The target is an RNA 2',3'-cyclic phosphodiesterase from Betaproteobacteria.

Target sequence: MAAERRVFFALWPEEEIARQFDAVGRQARKTFGGRRMRRETLHLTLAFMGGIAPDRLAALCAIAGTVKLPIFDMAFDRLQCQRRKRIVWAFASMVPSGLLELADSLHTQLKSGGFRTEERPFAAHVTLLRNSRCATDAPDASLNIEWPVRDFVLAESALAPEGAHYHILERWSLGQT

Starting minibinder sequence: DSELRRILKKIQGAKDYDEAERLYQRILRLIARGDYDPEFAESVLRQADAVMSYWDMKVFGLN

This is the structural model for those sequences.
Amino acid sequence: MAAERRVFFALWPEEEIARQFDAVGRQARKTFGGRRMRRETLHLTLAFMGGIAPDRLAALCAIAGTVKLPIFDMAFDRLQCQRRKRIVWAFASMVPSGLLELADSLHTQLKSGGFRTEERPFAAHVTLLRNSRCATDAPDASLNIEWPVRDFVLAESALAPEGAHYHILERWSLGQT
Amino acid sequence: DSELRRILKKIQGAKDYDEAERLYQRILRLIARGDYDPEFAESVLRQADAVMSYWDMKVFGLN
């Protein structure tokens, strides 16, 4: 029996956008300390799948391919330090309906296809720092990262001596409606 | 060295978020003693961070 593969659906920033998130994380670390997430690991999780048997991956991808939703733009304008989790993340104060529809459609279709999904409110965040110290209220830092979202991916995670390794297994374009 | 390596193995097999977090804090405390080779300690921290990222995604939908 082949080992399960750890996979999740995500929005994955292109290099220019990833560099912008990384720059915000570098600046935020001066205030909050902690450890920066590596640039190549920055992403927004849409649906966590966990360990999936290799012979179920084709079914997983077929379900994702049925999602037909328009492109949308994200504007990340807020930075928050989460005291309990000790993380700093970027988020959008206005979450576009397209993102919410995409996340909801994926969860619904995957559940209907017999995959387990997490039953929790969707949270549109990109984690920038871990092990941060949040002294008081969330930071009131302004940022402006515009992310035109044109696709979503299935990513696989693996553990290596340098930390998490992510490999993009499949990519689906969003379309005009 | 041997203790830190054992805890790293344990956190990789954690069954829920609370166990992972508890083991993560043990790793931080062990490394803070300063008794380990810095490159080894950094590798352990990176791997432990990756495990916590998995649990954050699973439980909270975070990175």

All structures and binding effects described here come from computation rather than measurement.

## Round 1: Positions 24, 45, 59 and 62

The binder with Y24F, L45I, V59R and L62E is predicted to underperform the starting design, our first template. In the template, binder Tyr24 rests against target Asn131 and Leu45 against target Arg35. The backbone of binder Val59 hydrogen-bonds to target Arg120, and Leu62 lies against target Trp89 and His125. The variant cannot be placed reliably on the target, so its contacts are unknown. A charge in place of Leu62 may suit that aromatic patch poorly, but no change is tested alone. We keep the template.

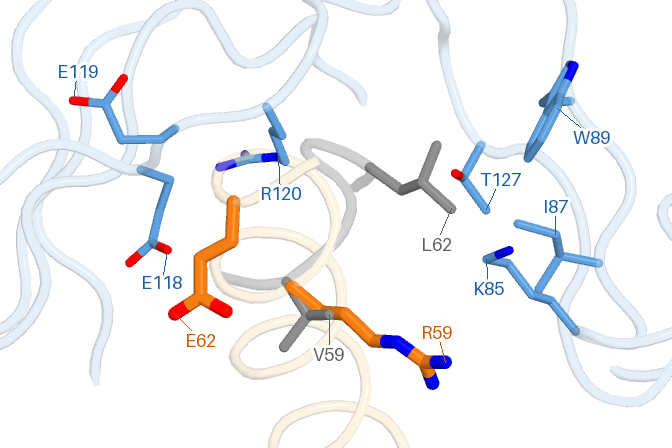
L62E and V59R overlaid on the template's pose near target Trp89 and Arg120, with old side chains gray, new ones orange and target residues blue. These views use one predicted model apiece and draw its polar contacts as dashes; a bond that most other predictions lack is treated as absent in the text.

## Round 2: Position 61

The G61L variant's engagement with the target likely intensifies. Binder Gly61, at the end of helix 3, only grazes target Arg120, whereas leucine settles against target Arg84. Its neighbors adjust too: the Val59 backbone hydrogen-bonds to target Lys85, and Phe60 trades its contact with that lysine for target Trp89 and Ala123. Leucine adds nonpolar surface and favors a helix more than glycine does, and either property may help. G61L enters the template.

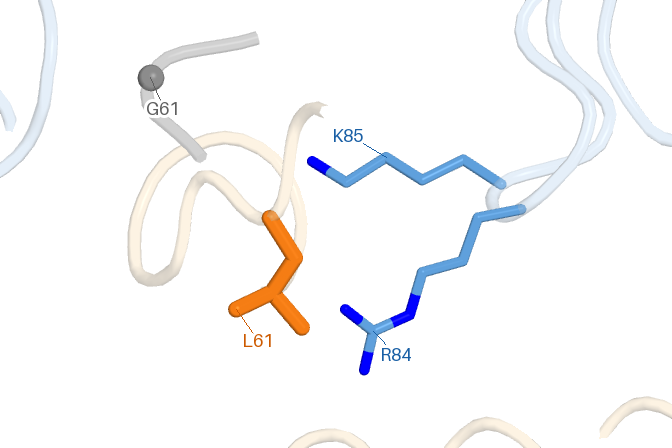
G61L beside target Arg84 and Lys85, with the old binder overlaid on the new pose.

## Round 3: Position 62

Given L62N, predicted binding to the target drops sharply. Binder Leu62, in the terminal loop, leans on target Trp89, while the polar asparagine merely brushes target Pro121 and Ala123. The binder's new contacts with target Lys85 (from Val59), Ala123 (from Phe60) and Arg84 (from Leu61) also disappear. In this template, the leucine appears to hold the whole tail in place, and it stays.

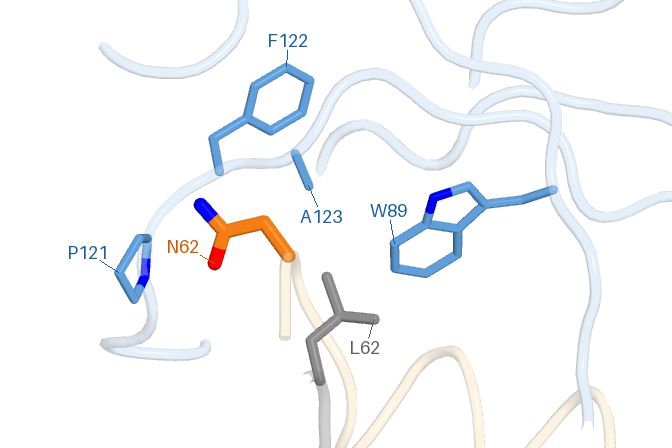
L62N near target Trp89, Pro121 and Ala123, with the old binder overlaid on the new pose.

## Round 4: Positions 25, 45, 53 and 59

The variant with Q25F, L45A, S53E and V59Y is predicted to be better able to bind the target. On binder helix 2, Phe25 lies against target Arg86, which glutamine hardly reached. On helix 3, Glu53 replaces serine's hydrogen bond to target Arg130 with a salt bridge. Ala45 still touches target Arg35, while Tyr59 has no lasting contact in place of valine's backbone bond to target Lys85.

Aromatic rings and carboxylates are both good partners for arginine, so Phe25 and Glu53 are plausible contributors, though this round cannot divide the credit. All four changes join the template.

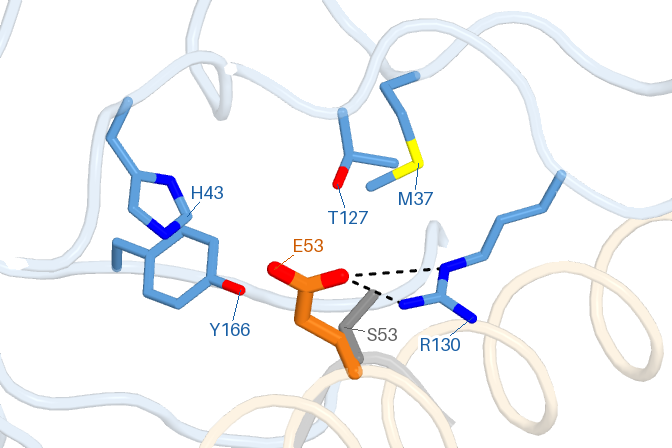
S53E near target Arg130, His43 and Thr127.

## Round 5: Position 62

The binder with L62N is predicted to match the template. Binder Leu62 now has no stable partner on the target, and asparagine only skims target Arg120. Compare round 3: the same change costs little here, presumably because there is no longer a Trp89 contact to lose. We keep Leu62.

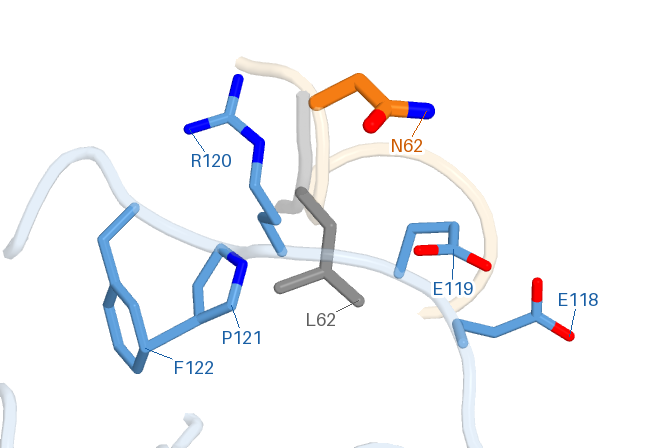
L62N near target Glu118, Arg120 and Phe122.

## Round 6: Position 17

The Y17R variant's engagement with the target likely remains steady. Binder Tyr17, on helix 2, only brushes target Arg84 and Lys85, and arginine likewise just reaches Lys85. Elsewhere, binder Leu62 picks up target Phe122. A positive charge near basic residues could repel them, but this position seems too peripheral for that to matter. Tyr17 stays.

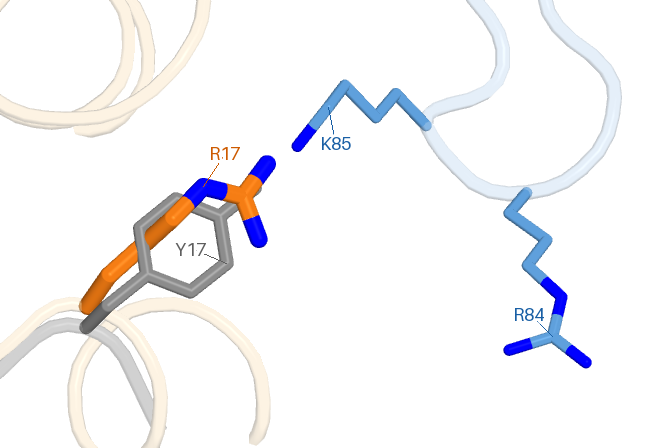
Y17R beside target Arg84 and Lys85.

## Round 7: Positions 46, 52, 56 and 58

Given R46E, M52D, D56W and K58L, predicted binding falls steeply. Binder Arg46 touches target Arg35 and Glu162 and hydrogen-bonds to the backbone of target Arg36. Glu46 instead pairs with target Arg38 and bonds to the target's Ala164 backbone. Binder Asp52 forms salt bridges with target Lys85 and Arg130, where methionine did little. Trp56 gives up aspartate's bridge to Arg130 and leans on Lys85, while Leu58 preserves lysine's contact with target Phe48.

The binder also shifts on the target. New salt bridges apparently do not make up for disturbing the existing arrangement, and the template is unchanged.

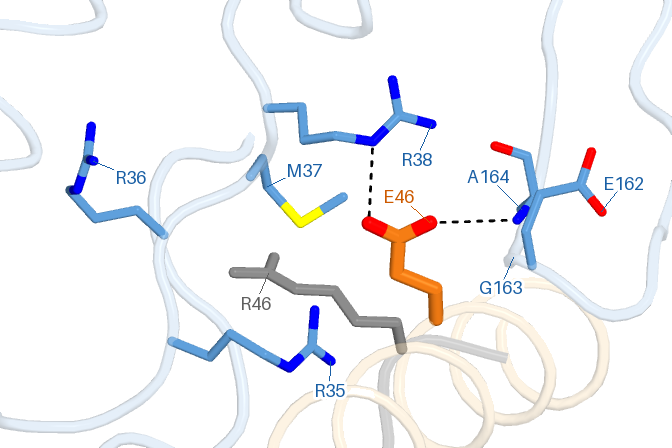
R46E among target Arg35, Arg36, Arg38 and Glu162.

## Round 8: Position 53

E53Y is expected to leave the binder less able to bind the target. Binder Glu53 forms a salt bridge with target Arg130, whereas tyrosine hydrogen-bonds to target His43 and Thr45. Binder Asp49 gains a bridge to Arg130, but Ala50 loses target Gly163 and Met57 loses target Phe8. The lost charge may matter, or the bulky ring may disturb how the helix sits. We keep Glu53.

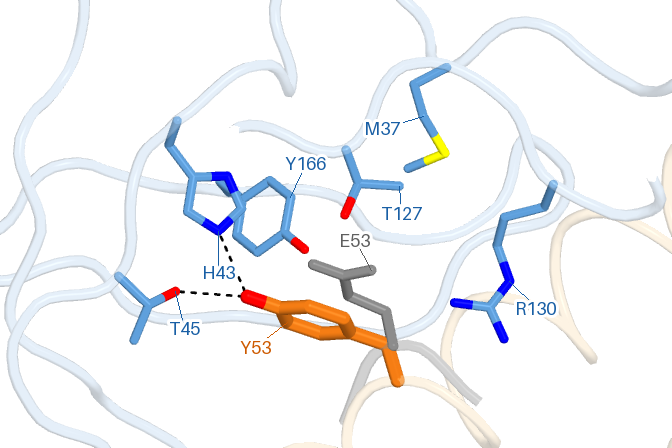
E53Y near target His43, Thr45 and Arg130.

## Round 9: Position 62

The binder with L62G is predicted to bind about as well as the template. Binder Leu62 has no persistent contact, and glycine just grazes target Phe122, Ala123 and His125, while binder Asp56 gains a contact with target Lys85. Even removing the side chain has little effect, which suggests that it contributes little in this template. The change is not kept.

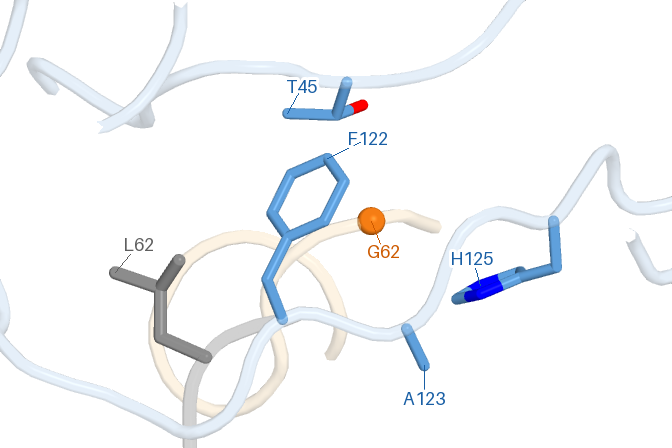
L62G near target Phe122, Ala123 and His125, with the old binder overlaid on the new pose.

## Round 10: Positions 43, 46, 47 and 60

With S43G, R46N, Q47Y and F60V, engagement with the target likely fades. Binder Gly43 loses serine's hydrogen bond to the backbone of target Pro161. Asn46 bonds to target Arg35 and touches Arg38, but lacks arginine's bond to the Arg36 backbone. Binder Tyr47 keeps glutamine's contacts with target Leu159, Ala160 and Pro161 and adds Gly163. Position 60 has only glancing contact before and after. The lost bonds to the target's backbone are a possible cause, though neither is isolated. The template stands.

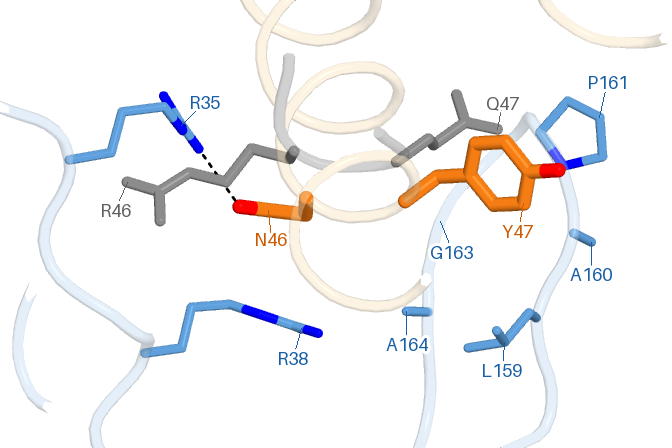
Q47Y and R46N near target Arg35, Arg38, Leu159 and Pro161.

## Round 11: Position 58

Given K58Y, predicted binding drops. Binder Lys58, late in helix 3, lies against target Phe48, and tyrosine keeps this contact while adding target Glu118. Elsewhere, binder Arg46 comes close to the like charge of target Arg35. The contacts offer no clear explanation, although a flexible, positive lysine may suit a site near a glutamate better than a rigid ring does. Lys58 stays.

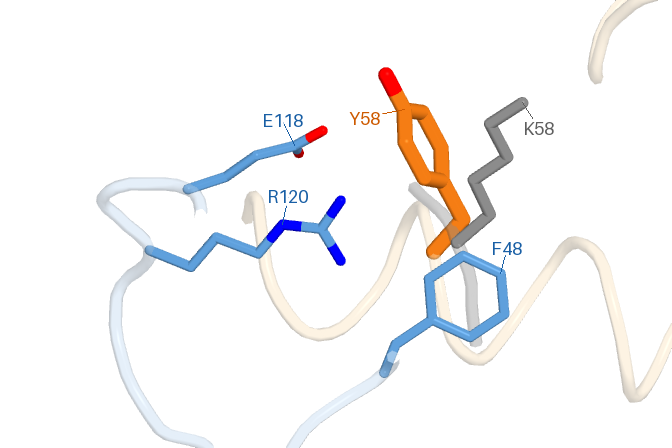
K58Y beside target Phe48, Glu118 and Arg120.

## Round 12: Positions 18, 21, 24 and 58

Together, D18V, E21D, Y24H and K58Y are expected to make the binder less able to bind. On binder helix 2, position 18 has no lasting contact either way, and shortening Glu21 to aspartate moves its salt bridge from target Arg84 to Lys85. Binder His24 loses tyrosine's hydrogen bond to target Arg35, and Tyr58 again touches target Phe48 and Glu118. The binder shifts, separating its Phe25 from target Arg86. Since K58Y is unfavorable alone, we cannot tell whether the other changes do harm. None is kept.

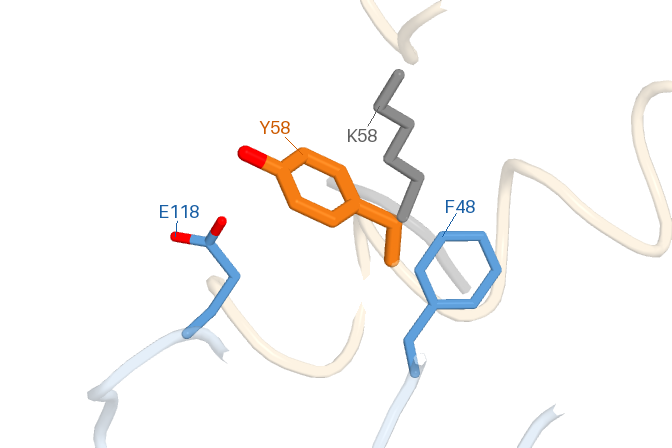
K58Y beside target Phe48 and Glu118.

## Round 13: Positions 12, 46, 56 and 62

The binder with Q12E, R46A, D56E and L62Q is predicted to underperform the template by a wide margin. On binder helix 1, Glu12 retains glutamine's contact with target Leu159 and adds a backbone hydrogen bond to target Arg6. Binder Glu56 preserves the bridge to target Arg130, and position 62 remains unengaged. Ala46, however, loses arginine's contacts with target Glu162 and the Arg36 backbone, and scarcely reaches Arg35.

The binder moves, and its Ser43 loses the bond to target Pro161. R46A is the leading suspect, but again it is not isolated. We keep the template.

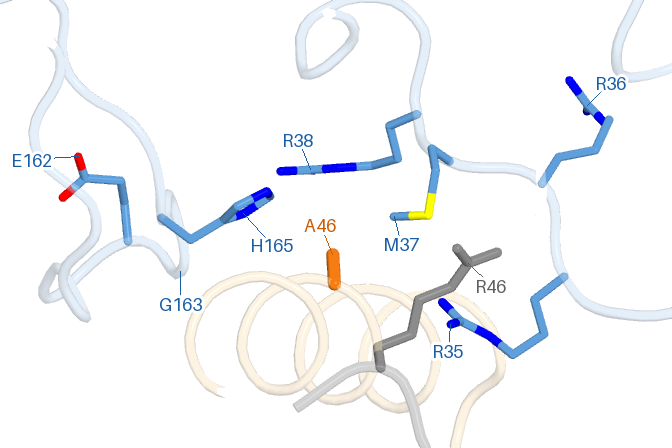
R46A near target Arg35, Arg36, Arg38 and Glu162.

## Round 14: Position 28

The L28M variant's engagement with the target likely strengthens. Binder Leu28, on helix 2, touches target Asn131, and methionine keeps that contact while extending to target Arg35. Binder Tyr24 regains Asn131 and Glu42 regains a salt bridge with Arg35, although binder Arg46 trades packing against Arg35 for mere closeness to its positive charge. The longer, unbranched methionine probably fills this space better than leucine. L28M enters the template.

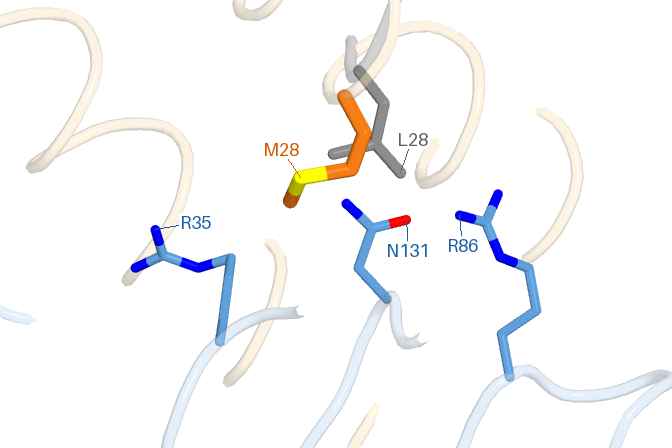
L28M among target Arg35, Arg86 and Asn131.

## Round 15: Positions 21, 28, 47 and 62

Given E21D, M28Q, Q47K and L62F, predicted binding declines. Binder Asp21 forms a salt bridge with target Arg86, where glutamate only brushed Arg84 and Lys85. Binder Gln28 hydrogen-bonds to target Arg35 and Asn131, but no longer packs against Arg35 as methionine does. Lys47 keeps target Leu159 and Pro161 and loses Ala160. Binder Leu62 now touches target Glu118 and Arg120, and phenylalanine moves to target Phe122.

Binder Glu42 also loses its bridge to Arg35, and Phe60 leaves target Trp89. The added polar bonds seem not to repay these losses, and the template stands.

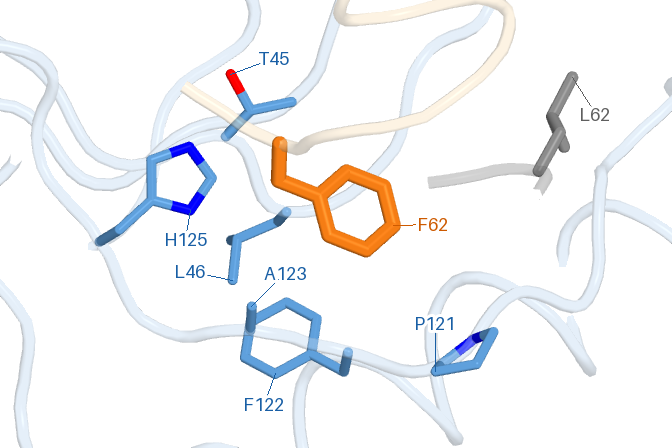
L62F near target Pro121, Phe122 and His125, with the old binder overlaid on the new pose.

## Round 16: Position 62

L62N is expected to leave the binder just as able to bind the target. Binder Leu62 touches target Glu118 and Arg120, while asparagine finds no stable partner. These contacts with charged residues appear dispensable, unlike the Trp89 contact in round 3. We keep Leu62.

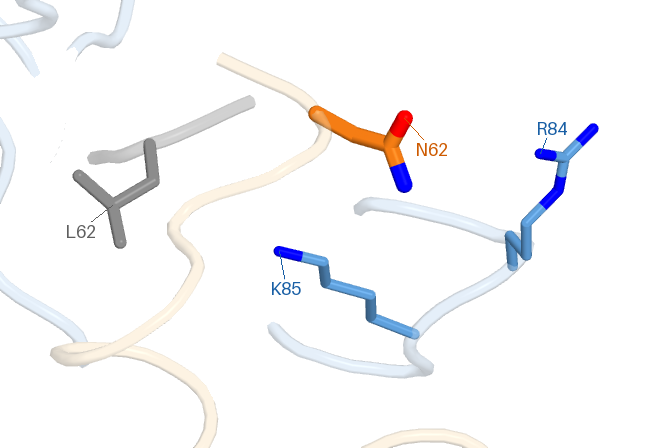
L62N with target Arg84 and Lys85, the old binder overlaid on the new pose.

## Round 17: Position 57

The binder with M57I is predicted to underperform the template. Binder Met57, on helix 3, nestles against target Phe8, Thr45 and Phe48. Isoleucine keeps both aromatic partners but loses Thr45, and binder Phe60 parts from target Trp89 and His125. Both side chains are hydrophobic, so shape is the likely issue: isoleucine is shorter and branches near the backbone. Met57 stays.

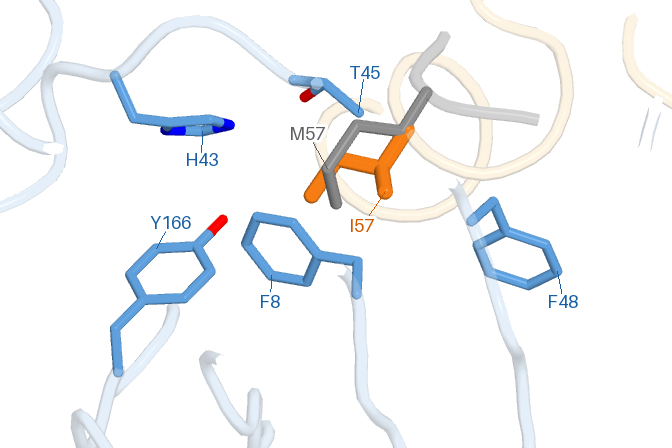
M57I among target Phe8, Thr45 and Phe48.

## Round 18: Position 50

The A50G variant's engagement with the target likely holds steady. Binder Ala50, in the middle of helix 3, sits against target Gly163 and Ala164, while glycine only grazes target Leu159 and Ala164. Binder Arg46 gains contact with target Arg38, and Phe60 loses target His125. The methyl group seems to contribute little, and the template is unchanged.

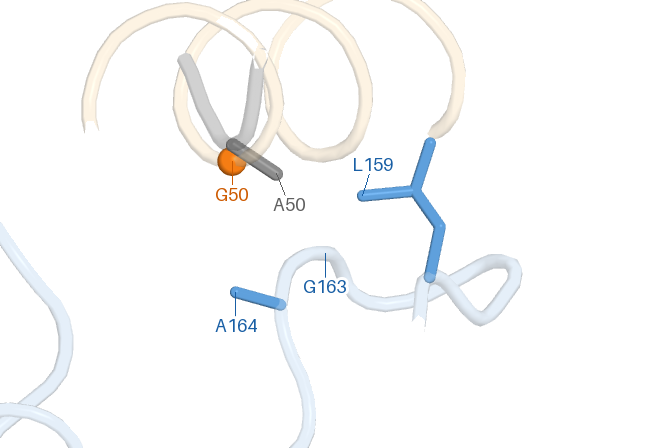
A50G beside target Leu159, Gly163 and Ala164.

## What the target wants

The best design is the template from round 14, carrying Q25F, L28M, L45A, S53E, V59Y and G61L. It is predicted to bind far better than the starting design, with a confidently modelled interface.

Final sequence: DSELRRILKKIQGAKDYDEAERLYFRIMRLIARGDYDPEFAESVARQADAVMEYWDMKYFLLN

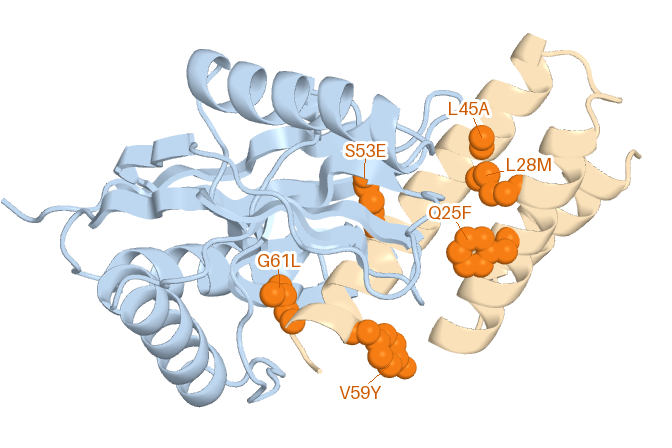
The final complex, with the target pale blue, the binder pale orange and side chains that differ from the start as orange spheres.

The predictions favor a binder whose helix 3 carries most of the interface, with acidic residues facing the target's arginines. Binder Glu42 and Asp49 pair with target Arg35, and Asp56 with target Arg130. Glutamate is also preferred to tyrosine at binder position 53, although its salt bridge is absent from the final model. Binder Ser43 and Arg46 hydrogen-bond to the backbones of target loops, and Gln47 lies along target Leu159 to Pro161. Every variant replacing Arg46 is predicted to bind less well despite the like charges around it, though each carries other changes too.

Nonpolar contacts call for the appropriate shape. The models favor methionine at binder position 57, against target Phe8, Thr45 and Phe48, and at position 28, against target Arg35 and Asn131. They prefer leucine to glycine at position 61, which ends up against target Thr45. Binder Phe25 lies on target Arg86 and Phe60 on target Trp89 and His125, although neither is tested alone.

The predictions argue against isoleucine at binder position 57, tyrosine at 53 or 58, and sets of changes that shift the binder, even when they add polar bonds. Positions 17 and 50 tolerate the changes tried. Position 62 depends on context, favoring leucine while it rests on target Trp89 and accepting asparagine or glycine once that contact is gone.